A binder for this site had to cover a largely helical surface on which nonpolar side chains lay among acidic and basic ones. The chemical problem was to bury the nonpolar groups while leaving nearby charges either paired or exposed to water. The target was M-phase inducer phosphatase-like isoform X1 from Aethina tumida, possibly a single domain of it, and the binder was a 65-residue minibinder. All structures and binding outcomes described here were computed, and none rests on a measured affinity.

Target sequence: MRSIQGDTNSKGSTLKALIDGKYKNVISKFTIVDCRYPYEFEAGHIEGAINVYKQEHCLELFADMAASEQPRNARNILIFHCEFSIERGPNMYKYLRQKDRALNADMYPLLCYPEIYVLKTGYSKYFEEYPETCVPRGYKTMLDTGSRVELEYFRYKSEHRSARKVTSKHRRRVQPLQKLQMQRRTLF

Starting binder sequence: MREIKFTPKKLAVIEKFLEISGIDLESLDELRRERLERMEPGQSPEIVARFHRIFEKARRRILAR

Computed backbone of the complex, before any changes:
């Protein structure tokens, strides 16, 4: 729902400015949450981003907030993304917000992370525009032909969160071929 | 962050997250193993220690149930 300040169609430039320190007097801390699978992240990611590709990894975000020594009124923001910011990134953001509300149900309206953004158009567009802020400087797509085994592994892990919390219907709902065709249309 | 200080309020956040997420001991141990396997070569000792302490605190909370 809430987006990074500025034009709804201009997201990468705002993140670049944030990384460059333009907002250091008003934002105490920001965390870039890259929700792509590990082989994508390892091939290249925004410098300083953390890789959160399983819902259970949100433990680390909440533990980090709990261990933070930042002042209580400090702005501590999260920026979620994936390859295109259509599915994996937004879904992880929704999961984190759902858990944040549950964690703070007794302290309404308090949240551990009240300010969250999604990087529109994801790593794909960001890398095209600002490759110099990525380490290593590279981009591997989710559907990389050399990574098919890893794709199937992580797709299974994300649909079957630690054992049988999810059914095989989730696999049919997110079929690779249908998703691939939709992603190609989105890129154009 | 060279040392993580976990106040009682902060530990309560970890404990409640584990509860509402349904993370059991086996799942936590698998998550820890997976994270350590994929850590970049040359990760700083401070980052490694941070993950270790988070997972140990979470593990103790599950065992205390």
């Amino acid at each position: 729902m809430r987006s990074i300040q500025g034009d709804t169609n201009s997201k990468g430039s705002t993140l670049k400015a944030l990384i460059d320190g333009k907002y250091k007097n008003v934002i105490s801390k920001f965390t870039i949450v890259d929700c792509r699978y590990p082989y994508e992240f390892e091939a290249g990611h925004i410098e300083g981003a953390i890789n959160v590709y399983k819902q259970e990894h949100c433990l680390e975000l909440f533990a980090d907030m709990a261990a933070s020594e930042q002042p209580r009124n400090a702005r501590n923001i999260l920026i979620f993304h994936c390859e295109f910011s259509i599915e994996r990134g937004p879904n992880m953001y929704k999961y984190l917000r759902q858990k944040d509300r549950a964690l703070n149900a007794d302290m309404y309206p308090l949240l551990c992370y009240p300010e969250i953004y999604v990087l529109k158009t994801g790593y794909s567009k960001y890398f095209e525009e600002y490759p110099e802020t990525c380490v290593p400087r590279g981009y591997k797509t989710m559907l990389d032909t050399g990574s098919r085994v890893e794709l199937e592994y992580f797709r299974y892990k994300s649909e079957h969160r630690s054992a049988r919390k999810v059914t095989s219907k989730h696999r049919r709902r997110v079929q690779p071929l249908q998703k691939l065709q939709m992603q190609r249309r989105t890129l154009f | 962050m060279r040392e993580i200080k976990f106040t009682p309020k902060k530990l309560a956040v970890i404990e409640k997250f584990l509860e509402i997420s349904g993370i059991d001991l086996e799942s936590l141990d698998e998550l820890r193993r997976e994270r350590l396997e994929r850590m970049e070569p040359g990760q700083s000792p401070e980052i490694v220690a941070r993950f270790h302490r988070i997972f140990e605190k979470a593990r103790r909370r599950i065992l205390a149930r």

In the starting model, the binder's first helix lay against a target surface that included Leu59, Phe62, Ala63 and Leu103, while its second helix faced polar target residues such as Lys54, His57 and Glu60. Each round altered the parent sequence, meaning the best design up to that point, and was judged against it.

## Round 1

Glu30Gln/Arg50Tyr was predicted to diminish binding. In the binder's third helix, Arg50 had formed a salt bridge with target Asp64, whereas the neutral tyrosine only grazed Ala63 and Asp64. Position 30, in the second helix, stayed in marginal contact with target Lys157. Elsewhere, binder Val13 gained contact with target Phe62, and binder Leu18 lost target Leu59. The missing salt bridge was a plausible cause, although neither replacement was tested alone.

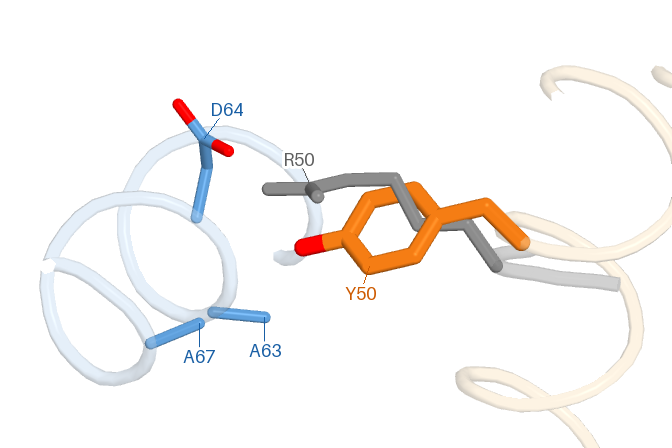
Arg50Tyr beside target Ala63, Asp64 and Ala67, with the old side chain in gray, the new one in orange and target residues in blue. Here and below, any dashes link polar atoms that lie close in one sampled model; the text follows the consensus of the predictions, so the two can differ.

## Round 2

Gly22Asp/Phe55Ile was expected to enhance affinity, and it became the parent sequence. Loop residue Gly22 had brushed target Lys165, and the aspartate brushed Gln55 instead. In the third helix, Phe55 had lightly touched target Glu60, while isoleucine made no persistent contact.

The binder also shifted on the target. Its Lys10 gained a salt bridge with target Asp64, and its Val13 settled against Phe62 and Ala63. Binder Ile14, Phe17 and Leu18 lost contact with target Ala63, Cys58 and Leu59, respectively. The benefit may have come from this reseating of the first helix, but could not be assigned to either replacement.

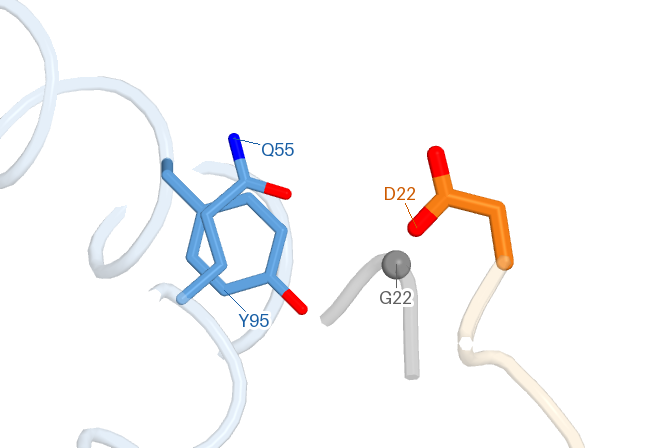
Gly22Asp near target Gln55 and Tyr95, with the old binder superimposed on the new pose.

## Round 3

For Lys16Arg/Leu31Ala, a large reduction in affinity was expected. Lys16, in the first helix, had rested against target Leu103 and donated a hydrogen bond to its backbone; arginine kept the contact but lacked the bond. Leu31, in the second helix, had lain against target Leu59, whereas the much shorter alanine merely skimmed Glu56. Either the lost hydrogen bond or the lost nonpolar cover could have been responsible.

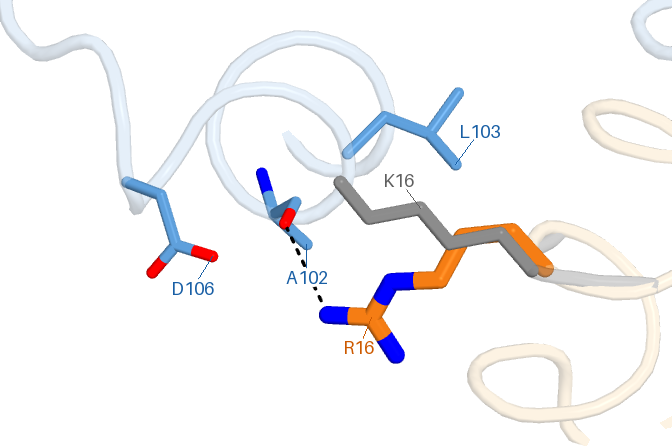
Lys16Arg with target Ala102, Leu103 and Asp106.

## Round 4

Lys9Pro/Ser21Glu was predicted to diminish binding sharply. Proline, in the first helix, sat closer against target Ala66 than Lys9 had. Loop residue Ser21 had only grazed target Tyr95 and Lys99, while glutamate lay against Tyr95, hydrogen-bonded to it and formed salt bridges with Lys99 and Lys165. However, the binder moved, and its Phe17 lost contact with Tyr95 and Lys99. The new polar contacts may have come at the expense of aromatic packing, and proline, which lacks a backbone amide hydrogen, may also have disturbed the helix.

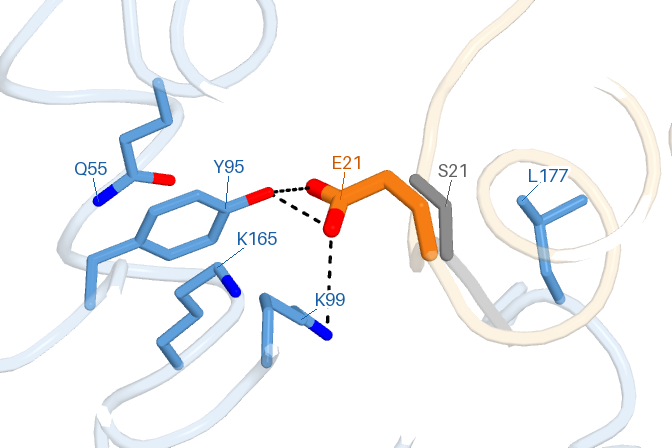
Ser21Glu among target Gln55, Tyr95, Lys99, Lys165 and Leu177, with the old binder superimposed on the new pose.

## Round 5

Glu40Ala left predicted binding essentially unchanged, and the parent sequence was retained. Neither side chain at this binder loop position made lasting contact with the target, consistent with a charge that contributed little to the interface.

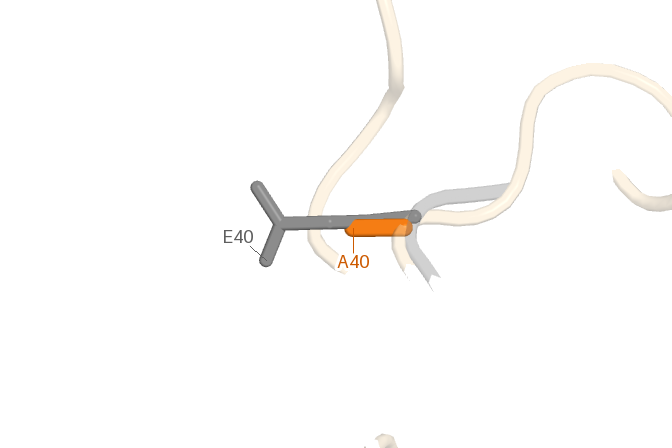
Glu40Ala, with no target residue close enough to be drawn.

## Round 6

Lys9Leu was expected to reduce affinity. Leucine made fuller contact with target Ala66 than the binder's lysine had, so the contacts did not explain the decline. As with proline in round 4, a nonpolar residue here gained contact in a variant that fared worse, which suggested that lysine's charge or solubility might matter more.

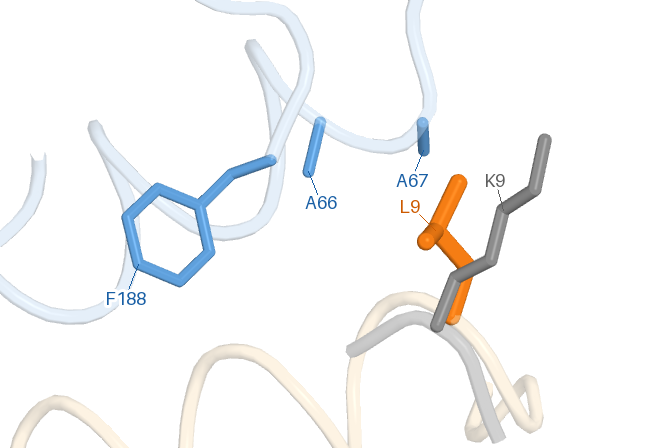
Lys9Leu near target Ala66, Ala67 and Phe188.

## Round 7

A steep drop in binding was predicted for Glu30Leu/Glu37Ala. In the parent's second helix, Glu30 had formed salt bridges with target Lys54 and Lys157, despite lying near the like-charged Glu56. Leucine retained only a glancing contact with Lys54, and position 37 had no stable target contact before or after.

The pose changed, and binder Glu34 also lost its salt bridge with Lys54. Binder Asp24 gained a salt bridge with target Arg161, and binder Ser27 a hydrogen bond with Glu56, evidently without compensating. Removal of an acid from between the target lysines was the likelier cause, though it was not isolated.

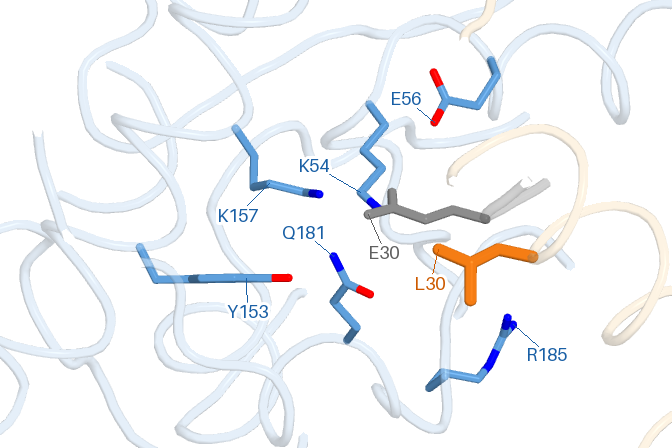
Glu30Leu with target Lys54, Glu56, Tyr153, Lys157, Gln181 and Arg185.

## Round 8

Ile4Arg/Asp24Leu was expected to reduce affinity greatly, and the variant could not be placed reliably on the target. Both positions lay in binder loops, where Ile4 had just reached target Glu60 and Asp24 had made no consistent contact. These sparse contacts did not account for the result; an effect on the binder's own conformation was possible.

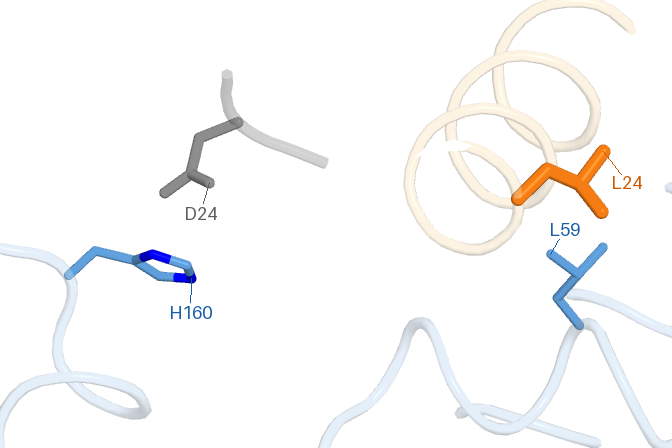
Asp24Leu near target Leu59 and His160, with the variant superimposed on the parent's pose.

## Round 9

With Phe17Leu/Ser27Glu, binding was predicted to diminish substantially. The ring of Phe17, in the first helix, had contacted target Glu56, Leu59, Phe62, Tyr95 and Lys99. Leucine kept Leu59 and Phe62 and reached Leu103, but gave up the rest. In the second helix, Ser27 had skimmed target Glu56; glutamate placed a like charge beside it while forming salt bridges with Arg161 and Lys165.

In the altered pose, binder Asp22 and Asp24 engaged target Lys165 and Arg164, respectively, but binder Ile14 left Leu59 and binder Ile20 left Lys99. Added polar contacts again accompanied poorer packing of the first helix, although the two replacements could not be separated.

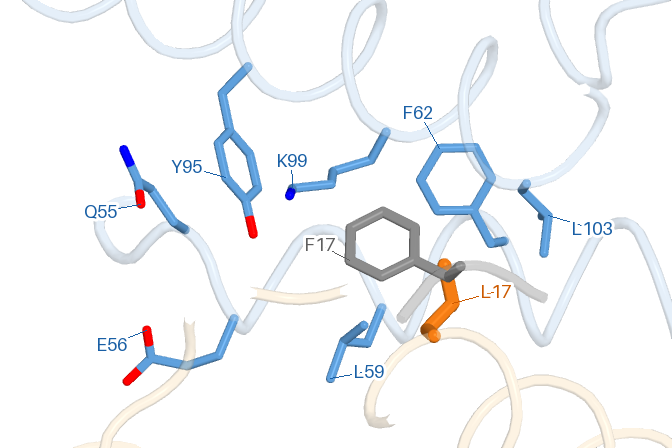
Phe17Leu among target Gln55, Glu56, Leu59, Phe62, Tyr95, Lys99 and Leu103.

## Round 10

Phe17Lys was predicted to diminish binding severely, and no dependable model of the complex emerged. This replacement removed the binder ring that had spanned target Leu59, Phe62 and Tyr95, and introduced a positive charge at a largely nonpolar site beside target Lys99. Together with round 9, it suggested that the position needed a broad hydrophobic side chain.

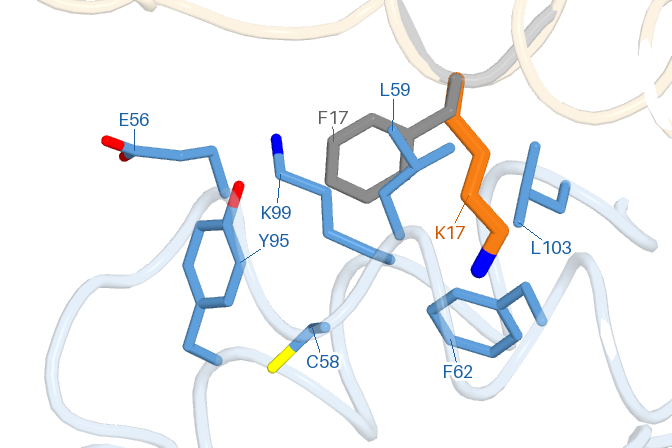
Phe17Lys among target Glu56, Cys58, Leu59, Phe62, Tyr95, Lys99 and Leu103, with the variant superimposed on the parent's pose.

## Round 11

No appreciable change in affinity was expected from Arg38Lys, which was not carried forward. In this parent, Arg38 of the second helix had no sustained target contact, and neither did the lysine, which preserved the positive charge.

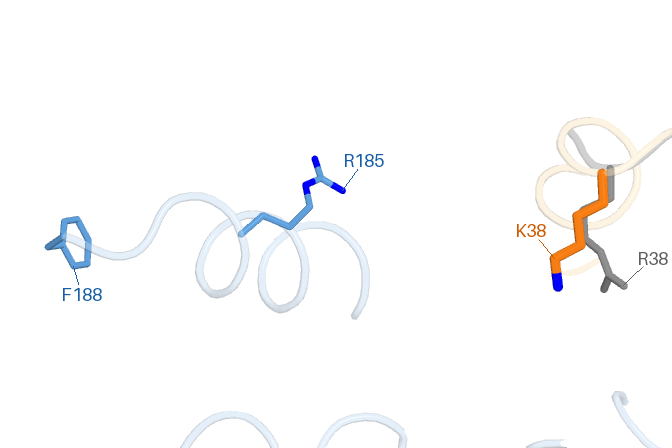
Arg38Lys near target Arg185 and Phe188.

## Round 12

Arg35Leu was predicted to boost binding and was adopted into the parent sequence. Arg35, in the second helix, had formed a salt bridge with target Glu60, which leucine touched only lightly. Meanwhile, binder Phe17 regained target Cys58, binder Leu31 came against target Glu56, and binder Glu30 no longer crowded the like charge of Glu56. An exposed salt bridge often contributes little because both partners must shed water, and this one was apparently worth less than the improved fit nearby.

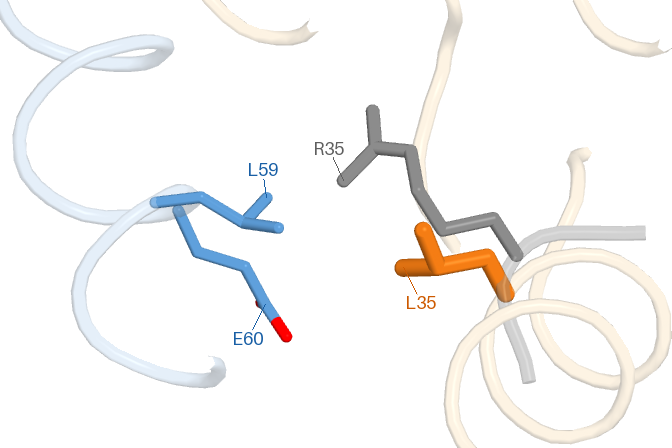
Arg35Leu beside target Leu59 and Glu60.

## Round 13

Lys16Ile was expected to reduce affinity drastically, leaving the binder without a well-defined position on the target. Binder Lys16 had only brushed target Leu103 in this parent, so direct contacts offered little explanation. The beta-branched isoleucine may have suited the first helix less well, or lysine's terminal amine may have mattered, as the hydrogen bond lost with arginine in round 3 hinted.

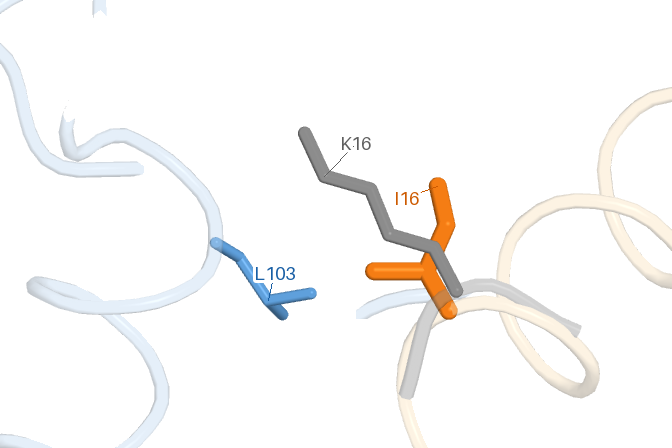
Lys16Ile near target Leu103, with the variant superimposed on the parent's pose.

## Round 14

Predicted binding was greatly diminished by Leu31Asn. Binder Leu31 had covered target Glu56 and Leu59, but asparagine retained only Glu56, and binder Glu30 again approached that acid. Alanine had likewise lost Leu59 in round 3. This single replacement supported the inference that position 31 needed enough nonpolar bulk to reach the target leucine.

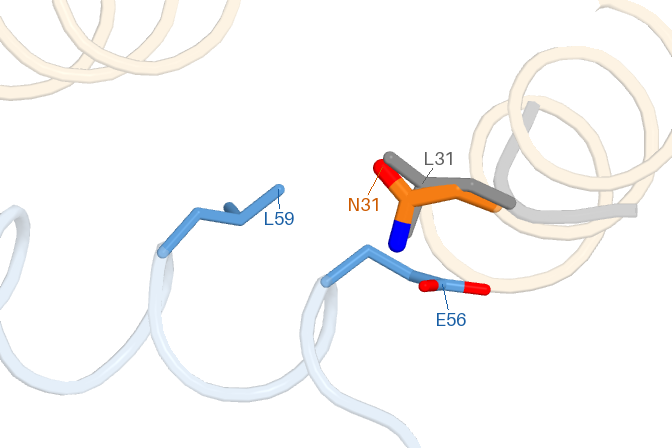
Leu31Asn beside target Glu56 and Leu59.

## Round 15

Ile14Asp was expected to cause a major loss of affinity, and the modelled binding mode became uncertain. Ile14, in the binder's first helix, had rested against target Leu59. Burying a carboxylate against that hydrocarbon surface would probably have been costly, and aspartate is also a poor helix former.

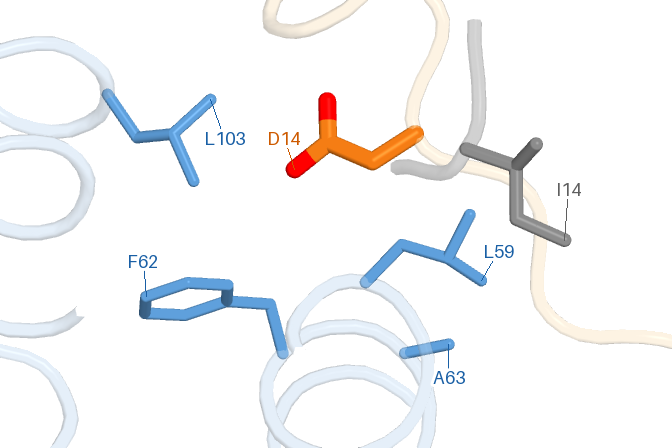
Ile14Asp near target Leu59, Phe62, Ala63 and Leu103, with the variant superimposed on the parent's pose.

## Round 16

Leu25Phe was predicted to be roughly neutral for binding and was not kept. Neither residue at this position in the second helix maintained contact with the target, so the larger ring apparently added nothing to the interface.

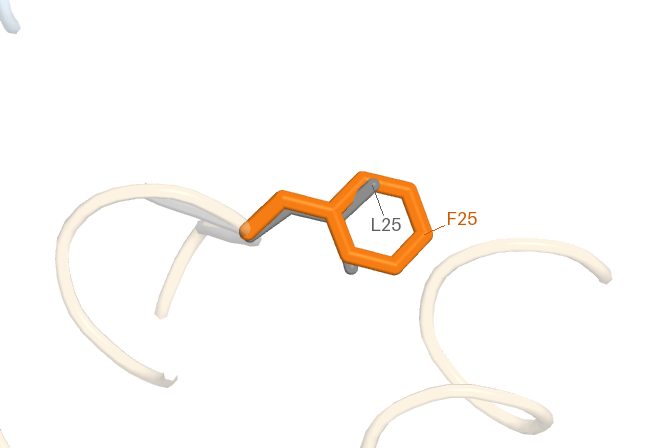
Leu25Phe, with the old binder superimposed on the new pose and no target residue close enough to be drawn.

## Round 17

Lys16Trp/Glu34Gln was predicted to diminish binding heavily and yielded no trustworthy arrangement of the complex. Binder Lys16 had lightly contacted target Leu103, while Glu34, in the second helix, had formed a salt bridge with target Lys54 and a hydrogen bond with His57. Glutamine could not supply the charge for that bridge, and tryptophan placed a bulky ring where even isoleucine had been poorly tolerated. Their separate contributions remained unknown.

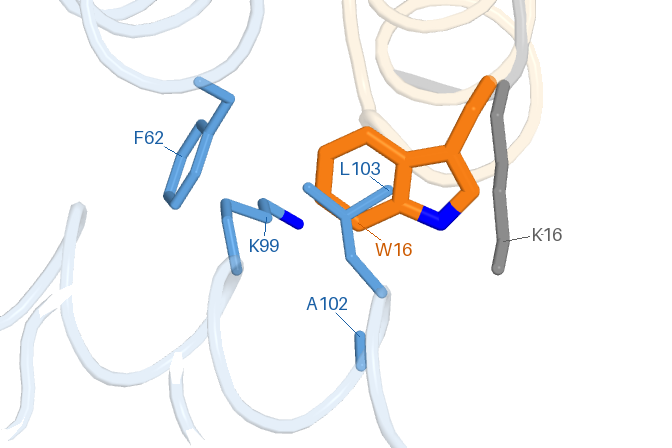
Lys16Trp near target Phe62, Lys99, Ala102 and Leu103, with the variant superimposed on the parent's pose.

## Final design and target preferences

The best design carried Gly22Asp/Arg35Leu/Phe55Ile, from rounds 2 and 12. It was expected to have far higher affinity than the starting binder, and its interface was modelled with confidence.

Final binder sequence: MREIKFTPKKLAVIEKFLEISDIDLESLDELRRELLERMEPGQSPEIVARFHRIIEKARRRILAR

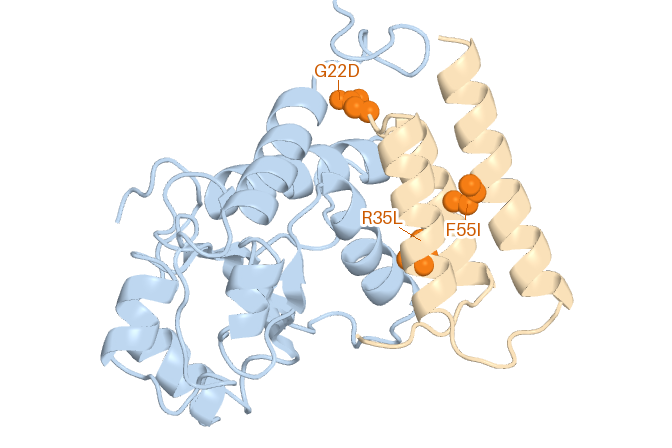
The final complex, with the target in pale blue, the binder in pale orange and side chains differing from the start as orange spheres.

The predictions favored a hydrophobic center around target Leu59 and Phe62, covered by the broad ring of binder Phe17 and the aliphatic side chains of binder Ile14 and Leu31. Binder Val13 and Ile20 extended this cover toward target Ala66 and Leu103, respectively, although neither was varied.

Around that center, the models favored complementary charges. Binder Glu26, Glu30 and Glu34 faced the basic patch formed by target Lys54 and Lys157, while binder Arg2, Lys10 and Arg38 served the acidic patch of target Glu60 and Asp64. Of these, only positions 30, 34 and 38 were varied: the acids in paired replacements, and Arg38 in a parent where it lacked its final salt bridge. Leucine was preferred to arginine at binder position 35, and lysine was best retained at 9 and 16 despite its modest contacts.

The predictions argued against smaller or polar residues at binder positions 14, 17 and 31, against neutralizing the acids facing target Lys54, and against gaining peripheral salt bridges at the cost of the first helix's packing.